The starting design was a 66-residue minibinder directed at the putative nuclease HARBI1 from Acanthomorphata, possibly a single domain of it. All structures and binding changes described here were computed, not measured.

Target: MQDGQKSVSGPETTFTSFVVFPGHKPVRAIKEEFHRIAGFLSVIGCIDGTHIPIKAPKYNEADYVNRKSIHSINVQIICDAAHIISNVEAKWPGSVHDSRIFRESNLSYRLQRGEFDGLLLGDRGYHANLVS

Starting design: PPSMEELMRMFADTARAQSEVLMRNYEMLTGEAGVVELDDLMAVLGELARHARRLRSIRRQMEALQ

This is the structural model for those sequences.
């Protein structure tokens, strides 16, 4: 597994998965834990997305050619009911935009495909997945 | 090979270490630190990933004892 250098298809999207969902335990265990602790059904995580401004990197091959360096990275972190991280993704946007990190995340794609099902708790703008 | 009790302790210690990385870097990870160096951000995310891999390894060992 390699982090920090993975590209996603799509003209303006680059992402890296540092912690691949569901992390250390299977999705069913995450759901059981949320249910036991808080009575939630089908919850697979608490999600938070953050827009982090960055300085231009000195040694970024993409930026040596003819364009300015990346000015920000969007980071998505998901935790389980015990506050253990189950997913960390970083995405480099082509420009500074609103924080729609989850909609374009690898996790969102996997949920849309039905790889697993469940709900994510978080701020506005995050969505539940489909039943598998 | 570690016992179930030792594995549970190792898991708790590793989970605490991951939480400490999050707390130590709270301002950066919430965007409150302002502009940061890319290398610094990547190092923090890498540290979180290392703890996550260890937690998964410990859980696999615990499952093997059952």
């Amino acid at each position: 597994m390699q982090d920090g250098q993975k590209s996603v298809s799509g003209p303006e999207t680059t992402f890296t998965s540092f912690v691949v969902f569901p992390g250390h335990k299977p999705v069913r265990a995450i759901k059981e834990e949320f249910h036991r602790i808080a009575g939630f059904l089908s919850v697979i995580g608490c999600i938070d997305g953050t827009h982090i401004p960055i300085k231009a990197p000195k040694y970024n091959e993409a930026d040596y050619v003819n364009r300015k360096s990346i000015h920000s990275i969007n980071v998505q972190i998901i935790c389980d009911a015990a506050h253990i991280i189950s997913n960390v993704e970083a995405k480099w946007p082509g420009s500074v935009h609103d924080s729609r990190i989850f909609r374009e995340s690898n996790l969102s794609y996997r949920l849309q495909r039905g790889e697993f099902d469940g709900l994510l708790l978080g701020d506005r703008g995050y969505h539940a997945n489909l039943v598998s | 090979p570690p016992s179930m009790e030792e594995l549970m302790r190792m898991f708790a210690d590793t989970a605490r270490a991951q939480s400490e990385v999050l707390m130590r870097n709270y301002e950066m990870l919430t965007g409150e630190a302002g502009v940061v160096e890319l290398d610094d951000l990547m190092a923090v995310l890498g540290e979180l990933a290392r703890h996550a891999r260890r937690l998964r390894s410990i859980r696999r060992q615990m499952e093997a004892l059952q």

The binder laid two helices across a largely hydrophobic surface. The first reached target Ile84 and Ile85, the second ran from target Ile73 past Phe18 to His24, and the connecting loop followed target Pro53 to Lys55. Each step edited the reference, the best design so far. Residues below are the binder's unless assigned to the target.

For p.Met10Gln + p.Leu22Ala + p.Asp39Glu + p.Glu63Arg, the prediction was improved binding, and this variant became the reference. The longer Glu39 reached target Tyr59, while positions 10 and 63 made no lasting contact before or after. Ala22 gave up leucine's packing against target Ile85, and Leu38 lost target Ile73. The Tyr59 contact may have helped, but no edit was tested alone.

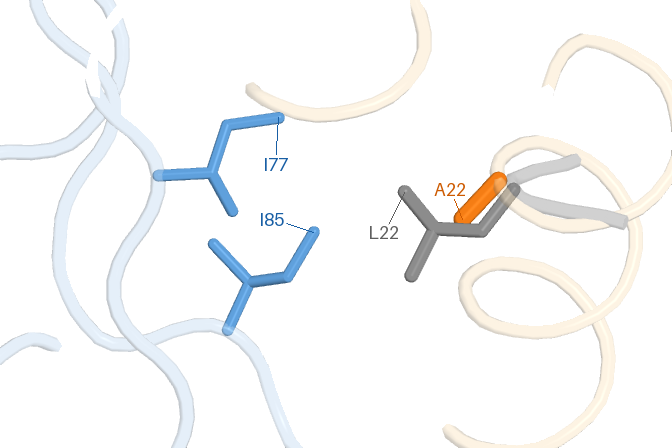
p.Leu22Ala near target Ile77 and Ile85, with the old side chain gray, the new one orange and target residues blue. Throughout, dashed lines are the polar contacts of just the one model drawn; some don't hold up in repeat predictions, and the text doesn't count them.

With p.Leu29Thr + p.Leu45Phe + p.Ala49Leu + p.Leu55Ile present, the predicted hold loosened greatly, and the reference stood. No reliable pose emerged. Leu45 and Ala49 had both rested on target Phe18, so enlarging them together may have crowded that ring. Leu29 had touched target Ile77, and Leu55 target His24.

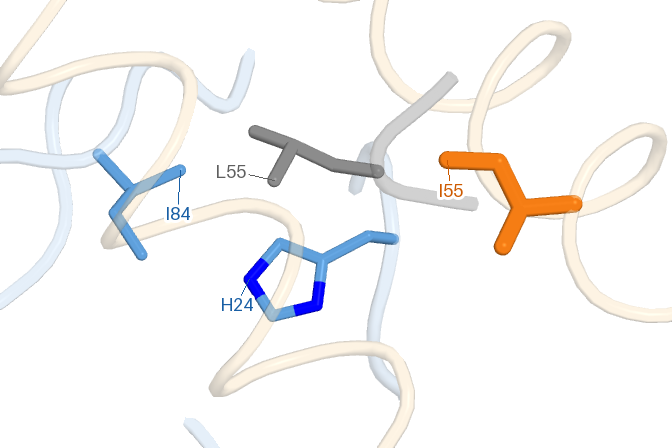
p.Leu55Ile, overlaid on the earlier pose, near target His24 and Ile84.

Upon p.Glu32Asp + p.Glu39Gln + p.Leu41Ile + p.Leu45Lys, the modelled complex formed far less readily, and the edits were dropped. The binder could not be placed with confidence. Leu41 had lain against target Ile52 and Ile73, and Leu45 against target Phe18 and Val75, nonpolar surroundings that would poorly accommodate lysine's charge.

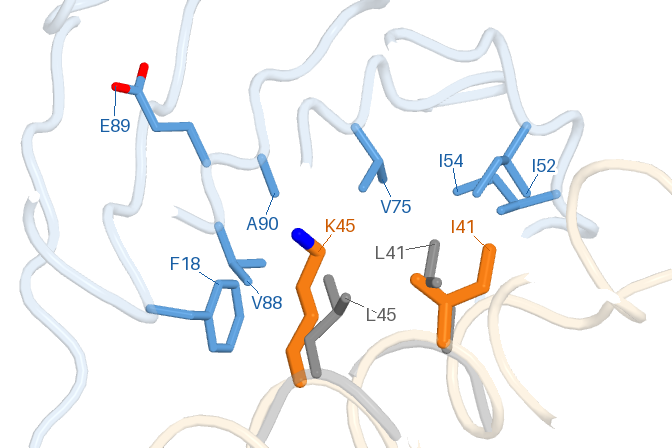
p.Leu41Ile + p.Leu45Lys, overlaid on the earlier pose, near target Phe18, Ile52 and Val75.

When p.Val35Asp + p.Leu41Val + p.Gly46Ile + p.Arg53Lys was made, the binder was predicted to bind far worse and was discarded. Asp35 lost target Pro53, the shorter Val41 lost target Ile73, and Leu29 lost both target Ile77 and its backbone hydrogen bond to target Thr50. Lys53 gained target Phe18, apparently too little to compensate.

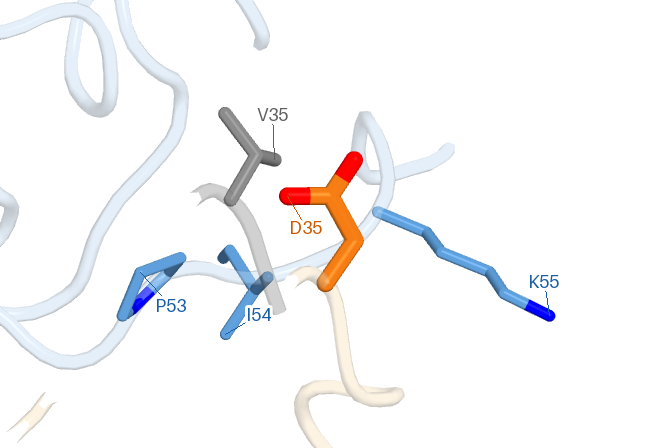
p.Val35Asp beside target Pro53, Ile54 and Lys55.

For p.Glu32Lys + p.Met42Leu + p.Leu45Ile + p.Arg50Asn, predicted binding weakened sharply, leaving the reference in place. Leu42 lacked methionine's contact with target Phe18, while Ile45 kept that ring but traded target Val75 for Val88. Both edits preserved hydrophobicity, suggesting that this patch was also sensitive to shape.

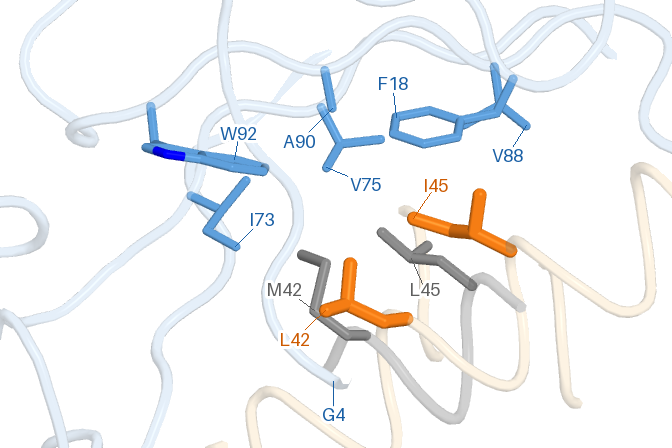
p.Met42Leu + p.Leu45Ile near target Phe18, Val75 and Val88.

Once p.Gly34Asp + p.Glu37Val + p.Glu39Val + p.Arg53Glu was present, the computed hold became much looser, and the variant was set aside. Its pose was uncertain. Valine could not reproduce the salt bridge from Glu37 to target Lys55 and was probably too short to follow Glu39 to target Tyr59. Replacing Gly34 may also have restricted the loop.

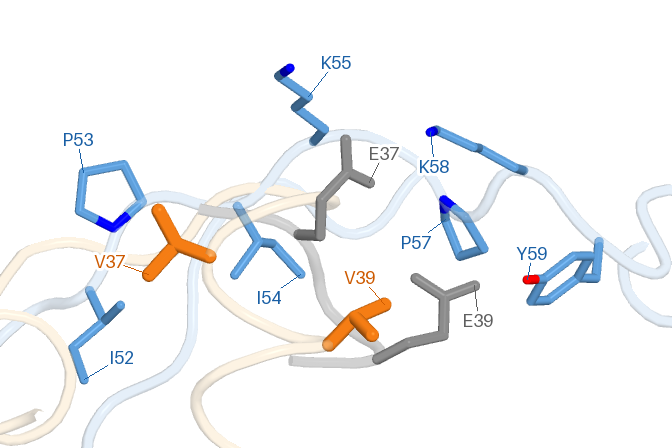
p.Glu37Val + p.Glu39Val, overlaid on the earlier pose, near target Lys55 and Tyr59.

Upon p.Glu5Arg + p.Met8Glu + p.Ser19Ala + p.Glu32Arg, the complex was predicted to form more readily, giving a new reference. None of these positions held a persistent target contact before or after. Elsewhere, Arg59 regained a hydrogen bond to target His24 and left target Lys25, a like charge, while Leu55 lost target His24. The contacts did not clearly explain the gain, though alanine's preference for helices may have contributed.

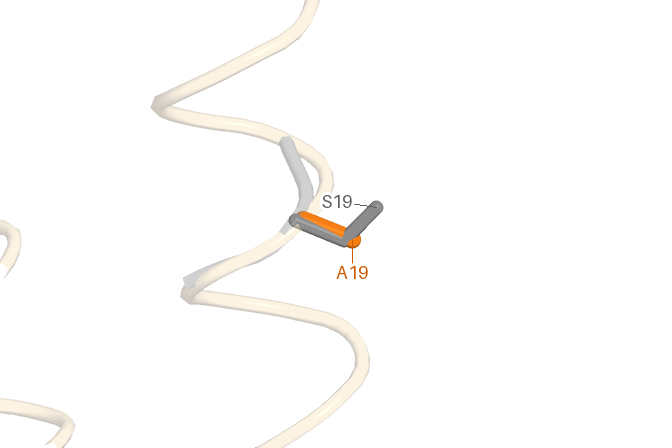
p.Ser19Ala, with no target residue near enough to be drawn.

When p.Phe11Val + p.Leu29Glu + p.Leu45Ala + p.Arg59Ala was introduced, the binder was expected to bind much worse, and the reference was kept. No dependable pose was found. Phe11 had spanned target His24 and Ile84, Leu45 had covered target Phe18 and Val75, and Arg59 had bonded to target His24. Shrinking all three plausibly removed support from both helices.

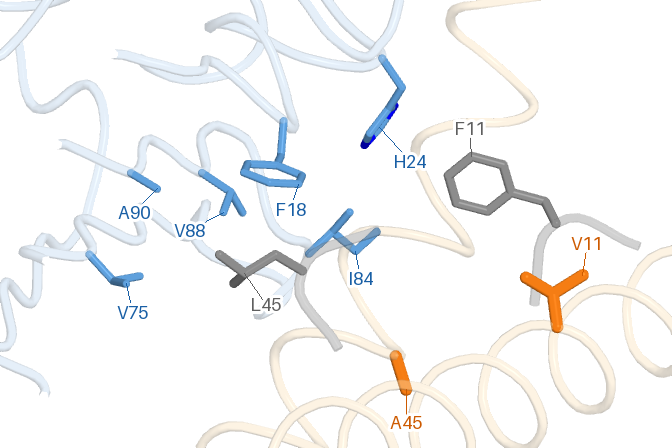
p.Phe11Val + p.Leu45Ala, overlaid on the earlier pose, near target Phe18, His24, Val75 and Ile84.

For p.Thr30Tyr + p.Val36Glu + p.Leu45Glu + p.Ala52Phe, the prediction was greatly weakened binding with no trustworthy placement, so none was retained. Glu45 would bring a carboxylate to the nonpolar patch, and Phe52 a large ring where alanine had met target Val19. Val36 had bonded to target Pro53 and Lys55 through its backbone, leaving its side chain's role unclear.

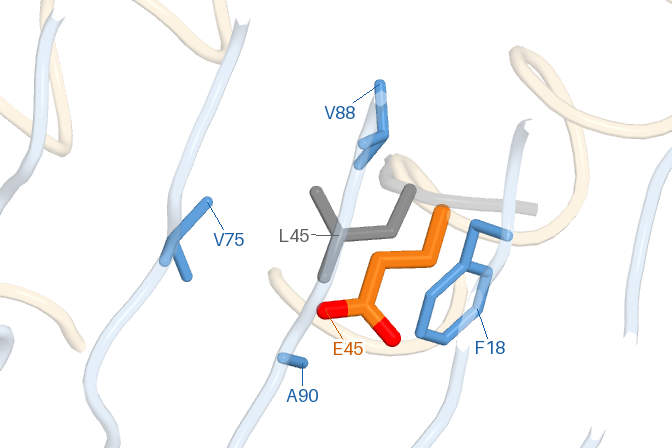
p.Leu45Glu, overlaid on the earlier pose, near target Phe18, Val75, Val88 and Ala90.

With p.Gly34Ser + p.Leu45Glu + p.Ala52Val + p.Arg59Ile present, the predicted hold slackened markedly, and the reference remained. The pose was again unresolved. Glutamate at 45 recurred with different companions, consistent with a cost for burying charge, although Ile59 also lacked a side chain able to hydrogen-bond to target His24.

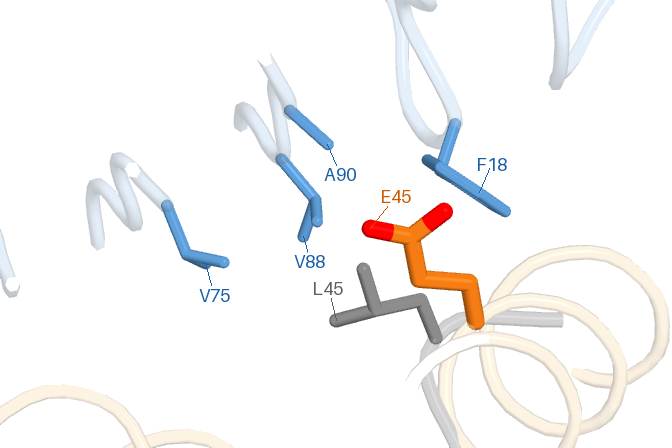
p.Leu45Glu in this variant, overlaid on the earlier pose, facing target Phe18 and Val75.

Upon p.Met28Asn + p.Leu41Ser + p.Met42Val + p.Leu48Val, the modelled complex formed much less readily and was not carried forward. Its geometry was uncertain. Leu41 had contacted target Ile52, Ile73 and Val75, Met42 target Phe18, and Leu48 target Ile85. Shortening all three probably left this hydrophobic surface underfilled.

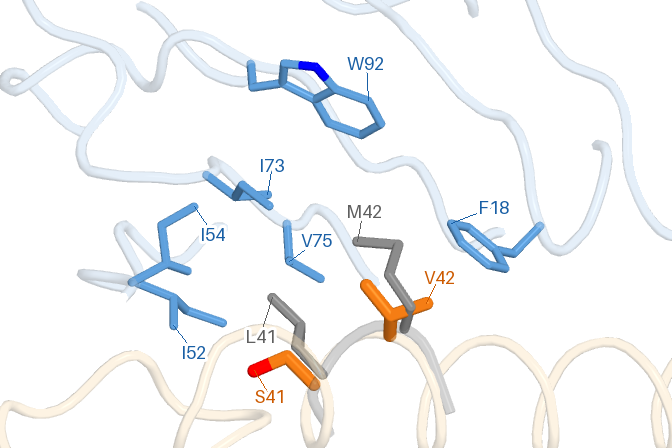
p.Leu41Ser + p.Met42Val, overlaid on the earlier pose, near target Phe18, Ile52, Ile73 and Val75.

When p.Ala15Gly + p.Leu48Pro + p.Arg59Tyr + p.Arg60Leu was made, the binder was predicted to bind far worse, without a credible pose, and was dropped. Ala15 and Leu48 had met target Ile84 and Ile85, respectively. Glycine and proline tend to destabilize helices, so the fold itself may have suffered. Tyr59 also replaced the arginine bonded to target His24.

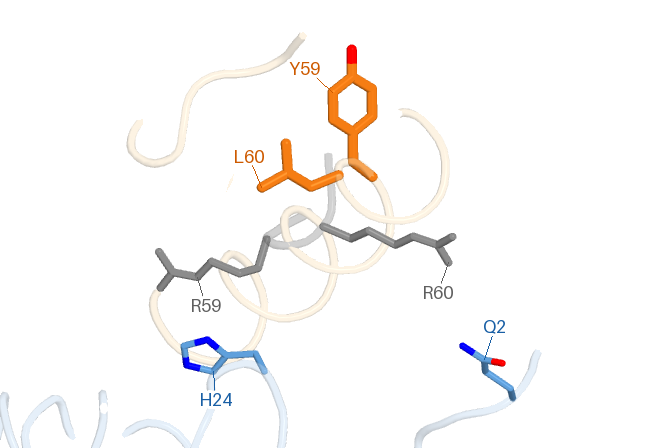
p.Arg59Tyr + p.Arg60Leu, overlaid on the earlier pose, near target Gln2 and His24.

For p.Gln18Phe + p.Leu29Ile + p.Ala49Glu + p.Arg53Glu, computed binding fell steeply, and the reference stood. No pose could be trusted. Phenylalanine could not supply Gln18's hydrogen bond to the backbone of target Ile85. Glu49 would place charge against target Phe18, and Glu53 might repel target Asp3, which arginine had touched.

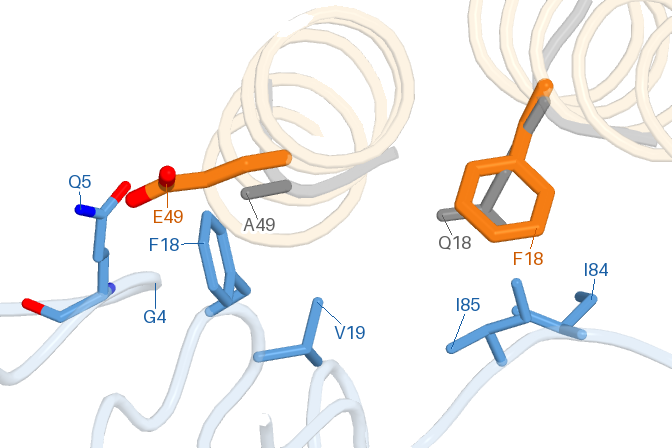
p.Gln18Phe + p.Ala49Glu, overlaid on the earlier pose, near target Phe18, Val19, Ile84 and Ile85.

Once p.Val35Ile + p.Met42Ala + p.Ala49Ile + p.Arg63Phe was present, the expected hold loosened substantially, and the edits were discarded. Placement was unreliable. Val35 had fitted along target Pro53 to Lys55, while Met42 and Ala49 shared target Phe18. Shrinking one and enlarging the other may have spoiled the fit around that ring.

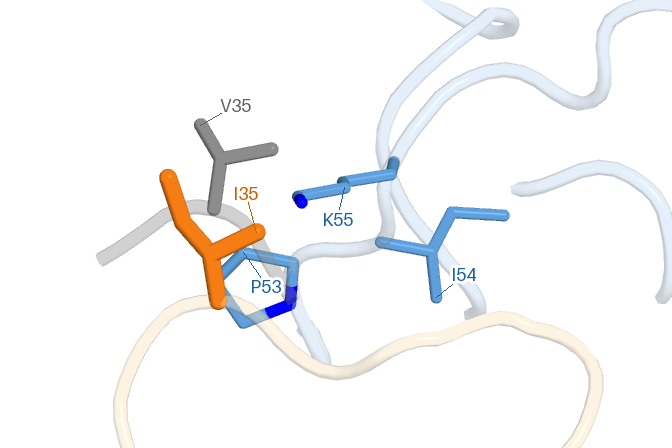
p.Val35Ile beside target Pro53, Ile54 and Lys55.

Upon p.Glu27Ala + p.Val35Pro + p.Val44Ile + p.Arg56Ile, the complex was predicted to form far less readily, so the reference was unchanged. Pro35 kept valine's partners, Ile56 added target Gly23 to His24, and Leu38 recovered target Ile73. Leu29, however, lost its backbone bond to target Thr50. Proline may have strained the loop, but the contacts hardly explained so large a decline.

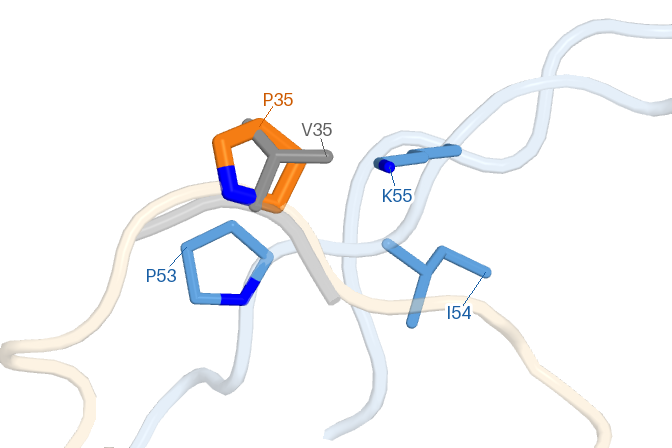
p.Val35Pro against target Pro53, Ile54 and Lys55.

When p.Phe11Tyr + p.Gln18Asn + p.Ala19Ser + p.Arg63Glu was introduced, the binder was predicted to bind much worse and was set aside. The pose shifted: Tyr11 left target His24 and Ile84, and the shorter Asn18 bonded to the backbone of target Phe18 and Val20 instead of Ile85. Ala22 and Met23 gained hydrophobic contacts, but Ala15 lost target Ile84, Leu29 target Thr50, and Leu38 target Ile54, suggesting a poorer alignment overall.

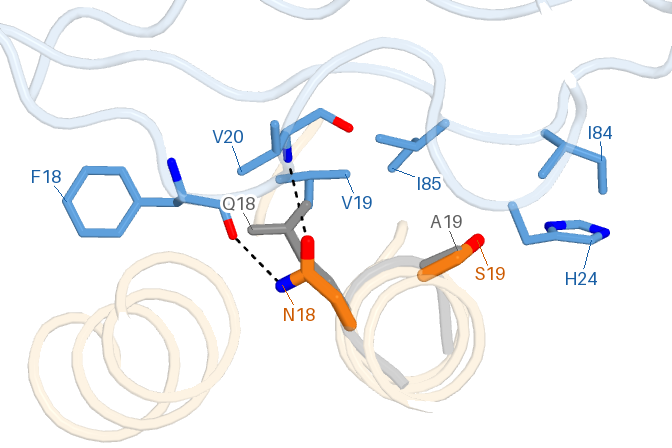
p.Gln18Asn + p.Ala19Ser, with the old binder overlaid on the new pose, near target Phe18, Val20 and Ile85.

The best design was therefore the reference from the seventh step, which also carried the edits of the first. It was predicted to bind far better than the start, with a confidently modelled interface.

Final design: PPSMRELERQFADTARAQAEVAMRNYEMLTGRAGVVELEDLMAVLGELARHARRLRSIRRQMRALQ

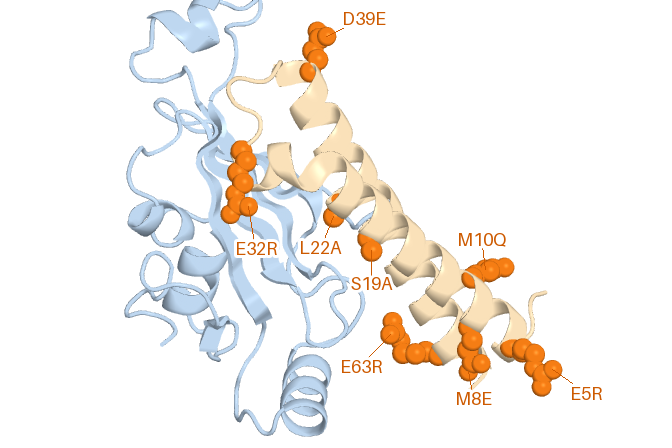
The whole final complex, with the target pale blue, the binder pale orange and side chains differing from the start as orange spheres.

The predictions favored preserving the interface while editing its periphery, although grouped edits left each position's preference an inference. The hydrophobic surface from target Ile52 and Ile73 to Val75 and Phe18 was best served by Leu41, Met42 and Leu45, with small alanines at 49 and 52 facing target Phe18 and Val19. Target Ile84 and Ile85 suited nonpolar Phe11, Ala15 and Leu48, together with a glutamine at 18 long enough to reach the backbone. The favored arrangement also kept Val35 along target Pro53 to Lys55, backbone bonds from residues 29 and 36, an acidic Glu37 opposite target Lys55, and a hydrogen-bonding Arg59 at target His24. The changes to avoid, by these predictions, were charge, shortening or altered branching in the hydrophobic center, bulk at the alanines, and glycine or proline within the helices.